# Mutating a minibinder against Peptidase M15

The site on Peptidase M15 from Fretibacterium posed a mixed chemical problem: a largely helical surface with small hydrophobic patches set among charged side chains. A binder had to cover the patches while accommodating the charges around them.

Target sequence: MGDLTEHFSRHELACRCGCGLFNARGRLLATLEAIRKAVGKSVHIESGCRCAEKNADIGGKPDSGHLTGEAADIWVEGLSNRDLGVVIKDLHRRKLLPYLRYCYLIRGRTTTRVHVGVDEKPRRGVFGF

Starting binder, 63 residues: SEIMDRLMDTLVDFLFDNNIVSTKDISIAAEVFFELVDAGVTDPDEVYRELKKRYKAKKAARQ

This is the structural model for those sequences.
């Protein structure tokens, strides 16, 4: 039991720089919970909320959803990031993720995370694998 | 790309049509799918037919 939602706690989503920023939107949390339920094991948040300084330090885009509490970079132990992306697209196809807007593999120095982004309204979704 | 989007739609339609819901089974189907994409298959109808054939075989081999 998390202190924020059934499976997630505030500290998992707060800015990693230690500034205390937490602006995660309810629709992001609902999306994460739906994914958690479907995979049946812990969804790890590599990066959630980012303050402007943290976002700039890591080279993030100025319009990043991490700045507005609308994105998280996730992984699931024992599930490849490609397979996690397919699970997420399947859930979206089944109308179980109505606020999902973006789902990308993170293509930095390594492909270790899945980026999920949400929007205010149900969307068709943009998937980058 | 528009082609990859159509092929990904084909994969999830296959999952839906065949009631493939467990993460383990989805992973098997995804493995087949990406093998086809890596082999250069770009026709959604061919991808669907090959998914149906190869998924069944691959799932049986993993028992």
């Amino acid at each position: 039991m998390g202190d924020l939602t059934e499976h997630f706690s505030r500290h998992e989503l707060a800015c990693r720089c230690g500034c205390g920023l937490f602006n995660a939107r309810g629709r992001l949390l609902a999306t994460l919970e739906a994914i958690r339920k479907a995979v049946g094991k812990s969804v790890h948040i590599e990066s959630g909320c980012r303050c402007a300084e943290k976002n700039a330090d890591i080279g993030g885009k100025p319009d990043s959803g991490h700045l507005t509490g609308e994105a998280a970079d996730i992984w699931v132990e024992g599930l490849s990031n490609r397979d996690l992306g397919v699970v997420i697209k399947d859930l979206h196809r089944r109308k179980l993720l109505p606020y999902l807007r973006y789902c990308y593999l993170i293509r930095g120095r390594t492909t270790t995370r899945v980026h999920v982004g949400v929007d205010e309204k149900p969307r068709r979704g943009v998937f980058g694998f | 790309s528009e082609i990859m989007d159509r092929l990904m739609d084909t994969l999830v339609d296959f999952l839906f049509d065949n009631n493939i819901v467990s993460t383990k089974d989805i992973s098997i189907a995804a493995e087949v799918f990406f093998e086809l994409v890596d082999a250069g298959v770009t026709d959604p109808d061919e991808v669907y037919r090959e998914l149906k054939k190869r998924y069944k075989a691959k799932k049986a081999a993993r028992q």

The binder's first two helices and their connecting loop faced the site. All structures and effects on binding described here came from calculation, not experiment. Each variant was built on the running best and compared with it, and mutations always refer to the binder.

## 1. F16D

Phe16, in helix 1, rested against target Arg94. The aspartate variant was predicted to bind worse and could not be placed reliably on the target. Although aspartate can pair with arginine, it probably could not replace the ring's broad contact surface.

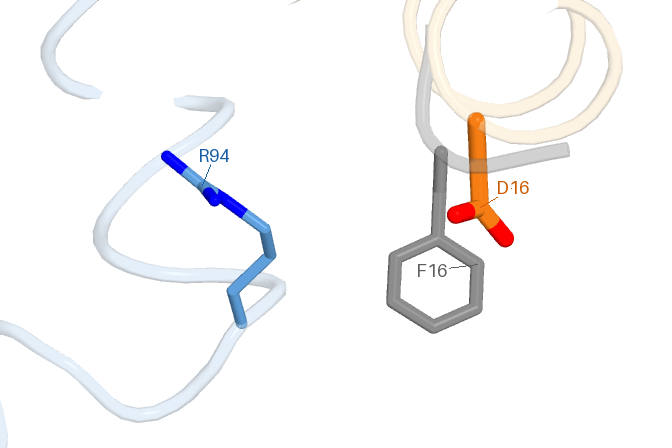
F16D near target Arg94, with the old side chain in gray, the new one in orange and target residues in blue. In every panel, a dashed line is a polar contact in that particular model; a bond that most other predictions lack is treated as absent in the text.

## 2. K24R

Lys24, in helix 2, had no persistent contact with the target. The variant ranked higher and became the running best. Arg24 also lacked a persistent contact, but binder Leu15 gained a backbone hydrogen bond to target Arg94, so any benefit was presumably indirect.

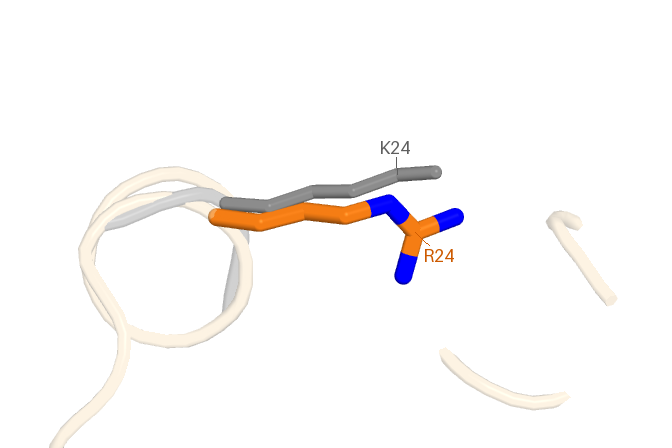
K24R, with no target residue near enough to be drawn.

## 3. M8G + V12I + I26L

In helix 1, Met8 lay against target Lys89 and Phe129, and Val12 against Lys89, Asp90 and Arg93. Ile26, in helix 2, met target Val87. This variant was a far poorer predicted binder, with no dependable placement. Glycine removes a side chain and tends to destabilize helices, but the three mutations' effects could not be separated.

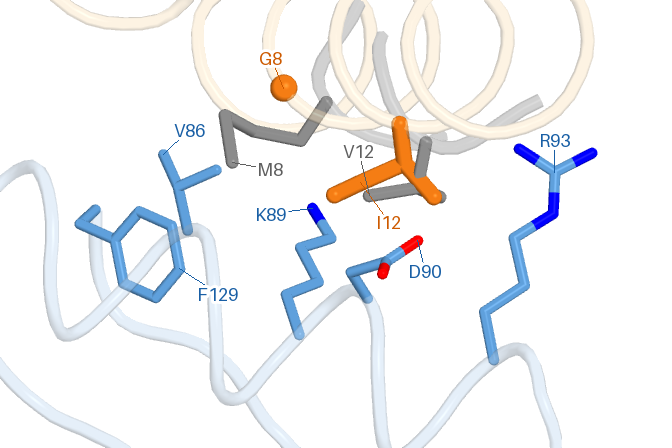
V12I and M8G with target Val86, Lys89, Asp90, Arg93 and Phe129.

## 4. D9Y

Asp9, in helix 1, formed a salt bridge with target Lys89. With tyrosine there, the design ranked far lower and its binding position was uncertain. Losing the negative charge beside the lysine was a plausible cause.

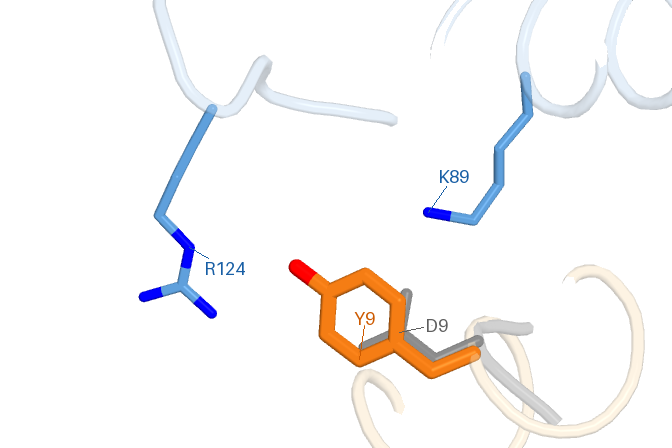
D9Y, overlaid on the earlier design's pose, with target Lys89 and Arg124.

## 5. V21E

Val21, in the connecting loop, only grazed target Arg94. The variant was predicted to bind much worse and yielded no trustworthy complex. The slight original contact did not explain so large a drop.

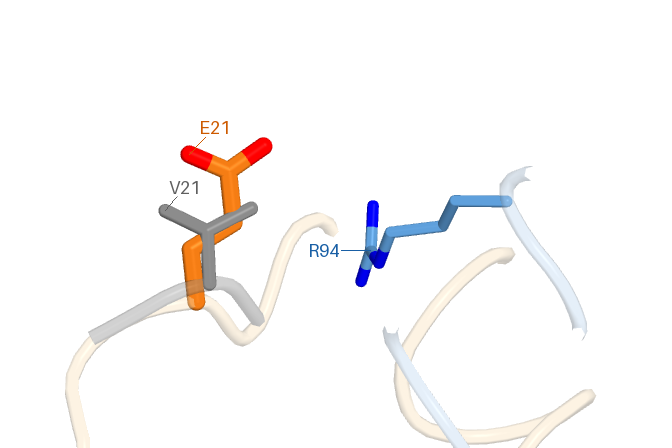
V21E beside target Arg94.

## 6. V12M

Val12 sat against target Lys89, Asp90 and Arg93. Methionine made the design a far poorer predicted binder, without a well-defined binding position. The longer side chain may have been hard to accommodate in this version of the interface.

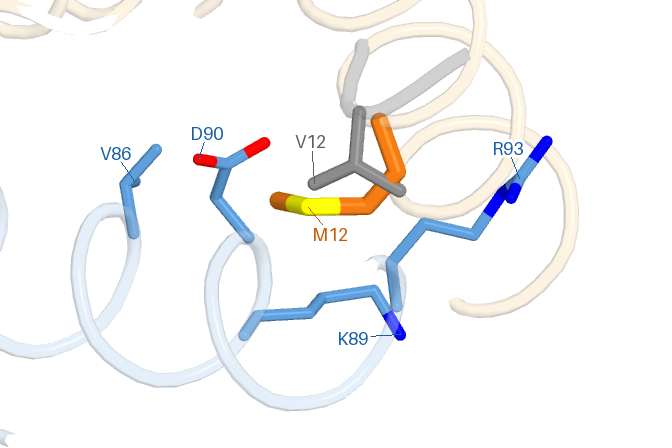
V12M, overlaid on the earlier design's pose, with target Val86, Lys89, Asp90 and Arg93.

## 7. T23V + S27V + E31D

All three positions lay in helix 2. Thr23 touched target Leu79 and hydrogen-bonded to the backbone of Ala38, Ser27 hydrogen-bonded to target Asp83, and Glu31 brushed target Arg82. The combination was predicted to bind better and became the running best, retaining K24R.

Val23 now met target Val87 and Val27 lay against Asp83, while Asp31 came close to the like charge of Asp83. Binder Asp38 gained a salt bridge with target Arg82, and binder Ile26 loosened from Val87. New nonpolar contact and the salt bridge may have outweighed the lost hydrogen bonds, although no single mutation could be credited.

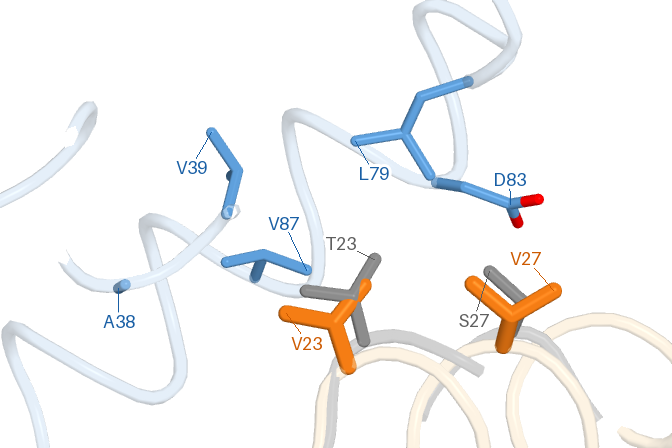
T23V and S27V with target Ala38, Val39, Leu79, Asp83 and Val87.

## 8. F16D

In the new running best, Phe16 lay across target Arg93 and Arg94. The variant ranked lower. Asp16 formed a salt bridge with Arg93 and binder Ile26 regained contact with Val87, but binder Ile20 lost its backbone hydrogen bond to Arg94. A charge pair at this position seemed to be worth less than the ring.

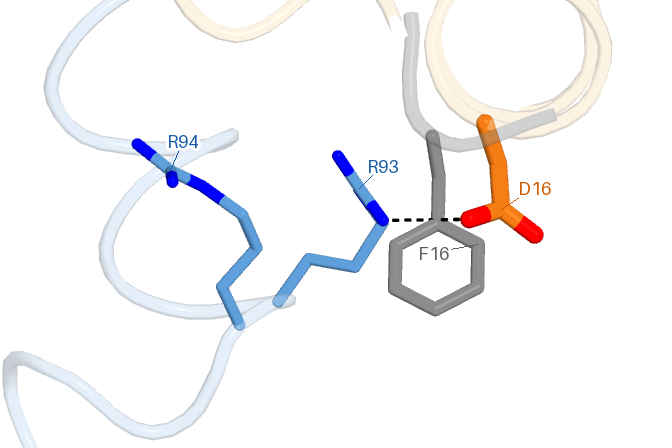
F16D with target Arg93 and Arg94.

## 9. F16T

Threonine replaced the same ring against target Arg93 and Arg94, giving a poorer predicted binder. Thr16 made only glancing contact with Arg93 and was probably too short to span both arginines.

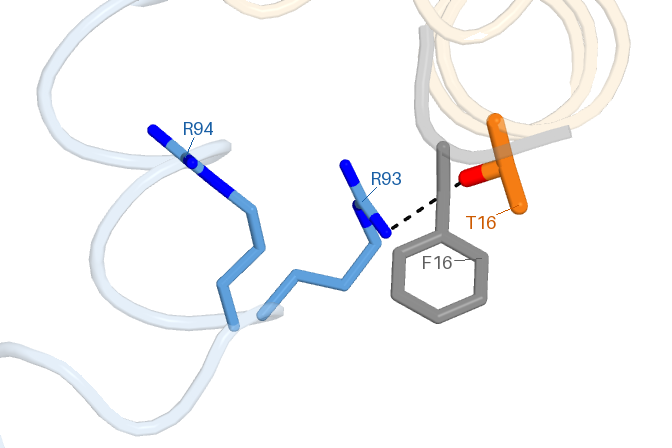
F16T with target Arg93 and Arg94.

## 10. D9M

Asp9 was still paired with target Lys89. The methionine variant was predicted to bind far worse and had no reliable placement. Tyrosine and methionine differ in shape but both lack charge, which suggested that the acidic group mattered in these designs.

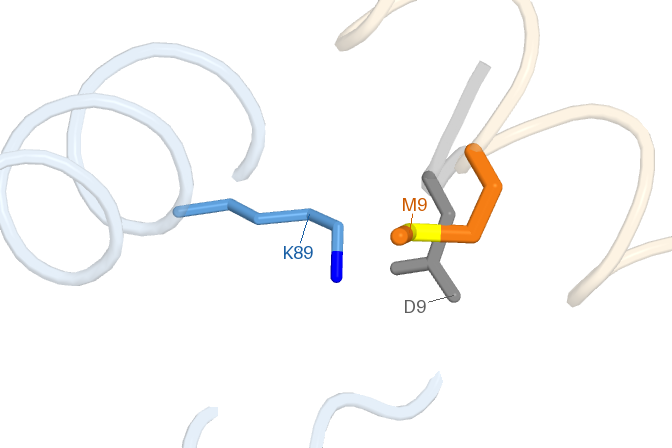
D9M beside target Lys89.

## 11. I26M

Ile26 made light contact with target Val86, Val87 and Asp90. Its replacement ranked much lower, leaving the complex poorly defined. The compact, branched isoleucine may have braced this region better than a flexible chain, though such light contacts did not fully explain the loss.

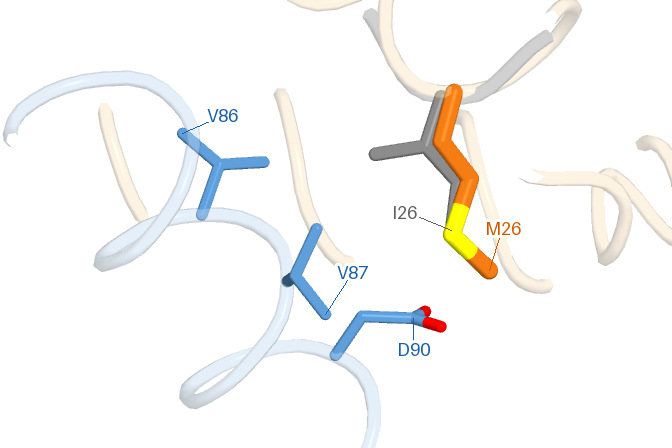
I26M, overlaid on the earlier design's pose, with target Val86, Val87 and Asp90.

## 12. V12T + F16Y + D38Q

Val12 contacted target Lys89, Asp90 and Arg93, Phe16 covered Arg93 and Arg94, and Asp38 in helix 2 paired with target Arg82. Together, the mutations produced a much poorer predicted binder that could not be positioned with confidence. They added hydroxyl groups at two nonpolar contacts and removed a salt bridge's charge, any of which might have contributed.

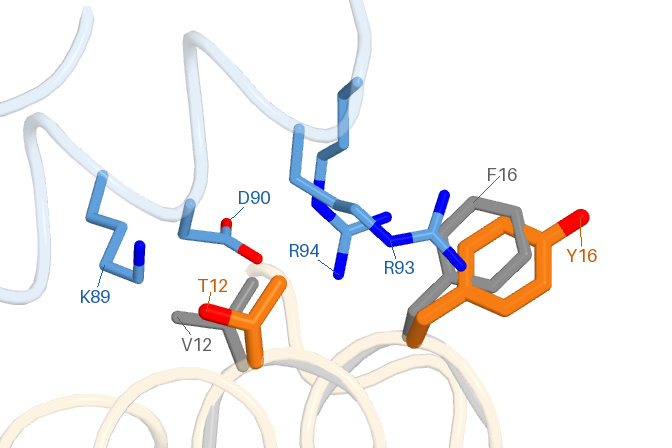
V12T and F16Y, overlaid on the earlier design's pose, with target Lys89, Asp90, Arg93 and Arg94.

## 13. V23S

Val23 rested against target Val87. The serine variant ranked far lower, and no dependable complex emerged. A small polar side chain probably covered this hydrophobic patch poorly.

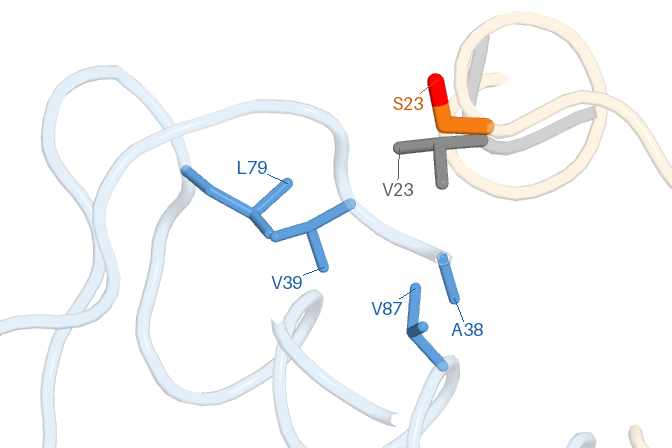
V23S, overlaid on the earlier design's pose, with target Ala38, Val39, Leu79 and Val87.

## 14. I20L

Ile20, in the loop, made a backbone hydrogen bond to target Arg94. The variant was predicted to bind worse. Leu20 kept that bond, so the contacts offered no explanation.

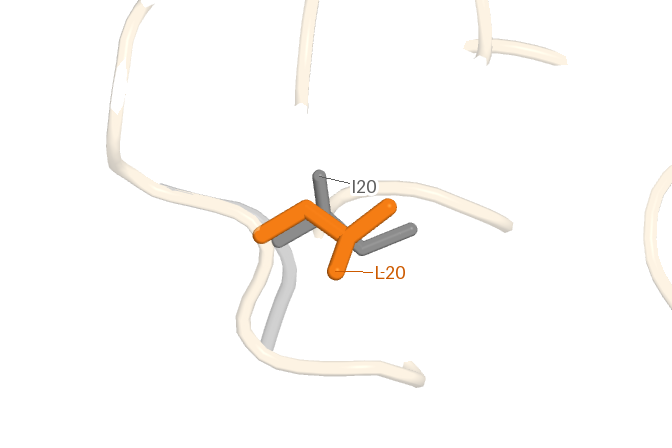
I20L, with no target residue within drawing range.

## 15. M4L

Met4, near the start of helix 1, skimmed target Phe129. Leucine gave a design that ranked lower. Leu4 actually made fuller contact with Phe129, so added contact did not guarantee a gain, and the cause remained unclear.

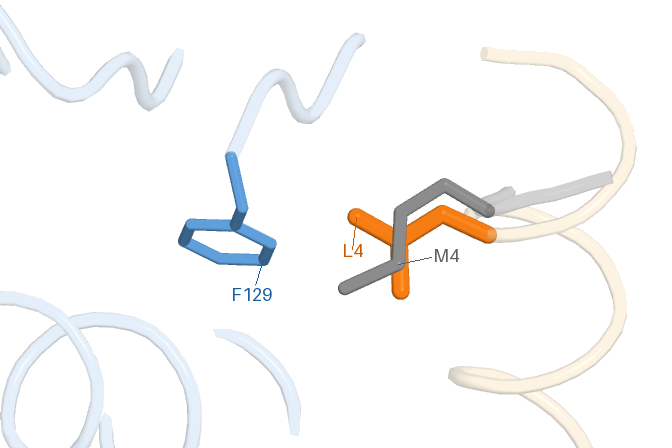
M4L beside target Phe129.

## 16. F16W

Phe16, against target Arg93 and Arg94, was exchanged for a larger aromatic residue. The result was a poorer predicted binder. Trp16 lay against Arg94 but no longer Arg93. Taken with the smaller replacements, this suggested that phenylalanine's size and shape suited the position.

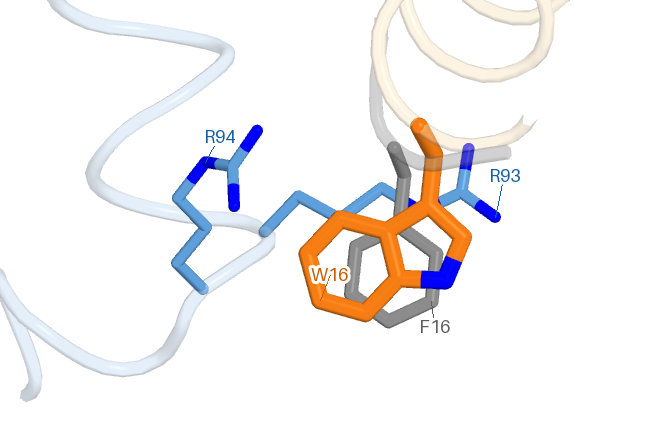
F16W with target Arg93 and Arg94.

## 17. V12M

Val12 still contacted target Lys89, Asp90 and Arg93, now in a binder carrying the mutations of variant 7. This design was predicted to bind better and became the running best.

Met12 kept those contacts and added a backbone hydrogen bond to Arg93, while binder Ile26 settled against target Val87 and Asp90. The binder's Asp9 salt bridge to Lys89 and Ile20 hydrogen bond to Arg94 were lost, so neither was indispensable here. Since the same mutation had ranked far lower in variant 6, the helix 2 changes probably allowed a seating that accommodated methionine.

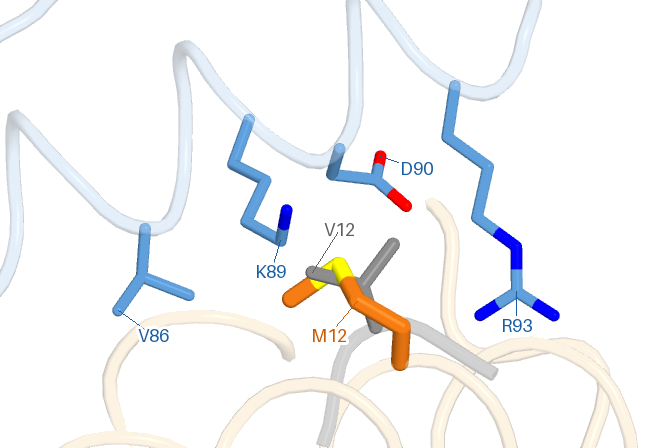
V12M with target Val86, Lys89, Asp90 and Arg93.

## 18. V21E

Val21 remained in marginal contact with target Arg94. The variant ranked about level with the running best and was not carried forward. Glu21 lay against Arg94 and formed a salt bridge with it, while binder Met8 lost contact with target Val86. These effects may have offset each other. The contrast with variant 5 again pointed to a dependence on the surrounding sequence.

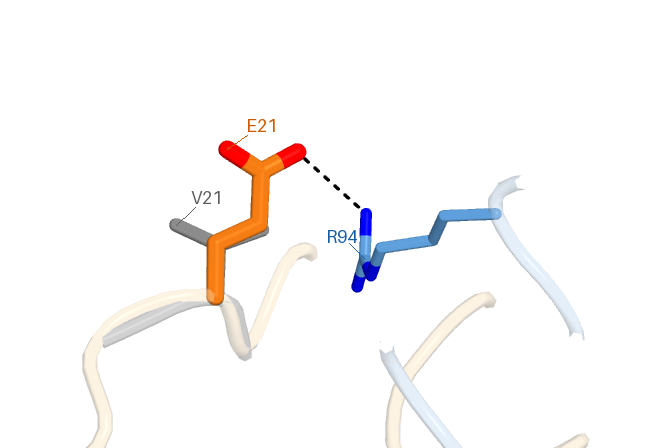
V21E beside target Arg94.

## The resulting design

The best design overall was variant 17, carrying V12M + T23V + K24R + S27V + E31D. It was predicted to bind far better than the starting binder, and its interface was modelled with confidence.

Final sequence: SEIMDRLMDTLMDFLFDNNIVSVRDIVIAADVFFELVDAGVTDPDEVYRELKKRYKAKKAARQ

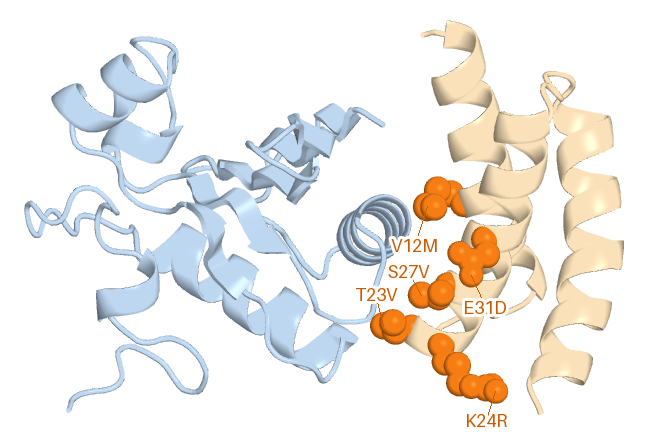
The whole final complex, with the target in pale blue, the binder in pale orange and side chains that differ from the start as orange spheres.

## What the predictions favored

The predictions favored nonpolar side chains from both helices, centered on target Val86 and Val87. In helix 1, Met8 covered target Val86, Lys89 and Phe129, Leu11 met Val86, and Leu15 met Asp90. Met12 lay along target Lys89, Asp90 and Arg93, but was preferred to valine only after helix 2 had changed.

In helix 2, branched hydrophobic residues suited the interface: Val23 and Ile26 against target Val87, and Val27 against Leu79 and Asp83. Ala30 and Phe34 also covered target Val86, and the acidic Asp38 paired with target Arg82. Binder Asp31 was tolerated near target Asp83, with no evidence that it helped.

The predictions argued against serine at binder position 23, methionine at 26, and leucine at 4 or 20. They also favored keeping Phe16 and Asp9, although neither was a main contact in the final model and both were tested only in earlier designs. New salt bridges from position 16 or 21 to the target's arginines brought no predicted gain, so covering the surface with well-fitted nonpolar side chains appeared more useful than pairing every charge.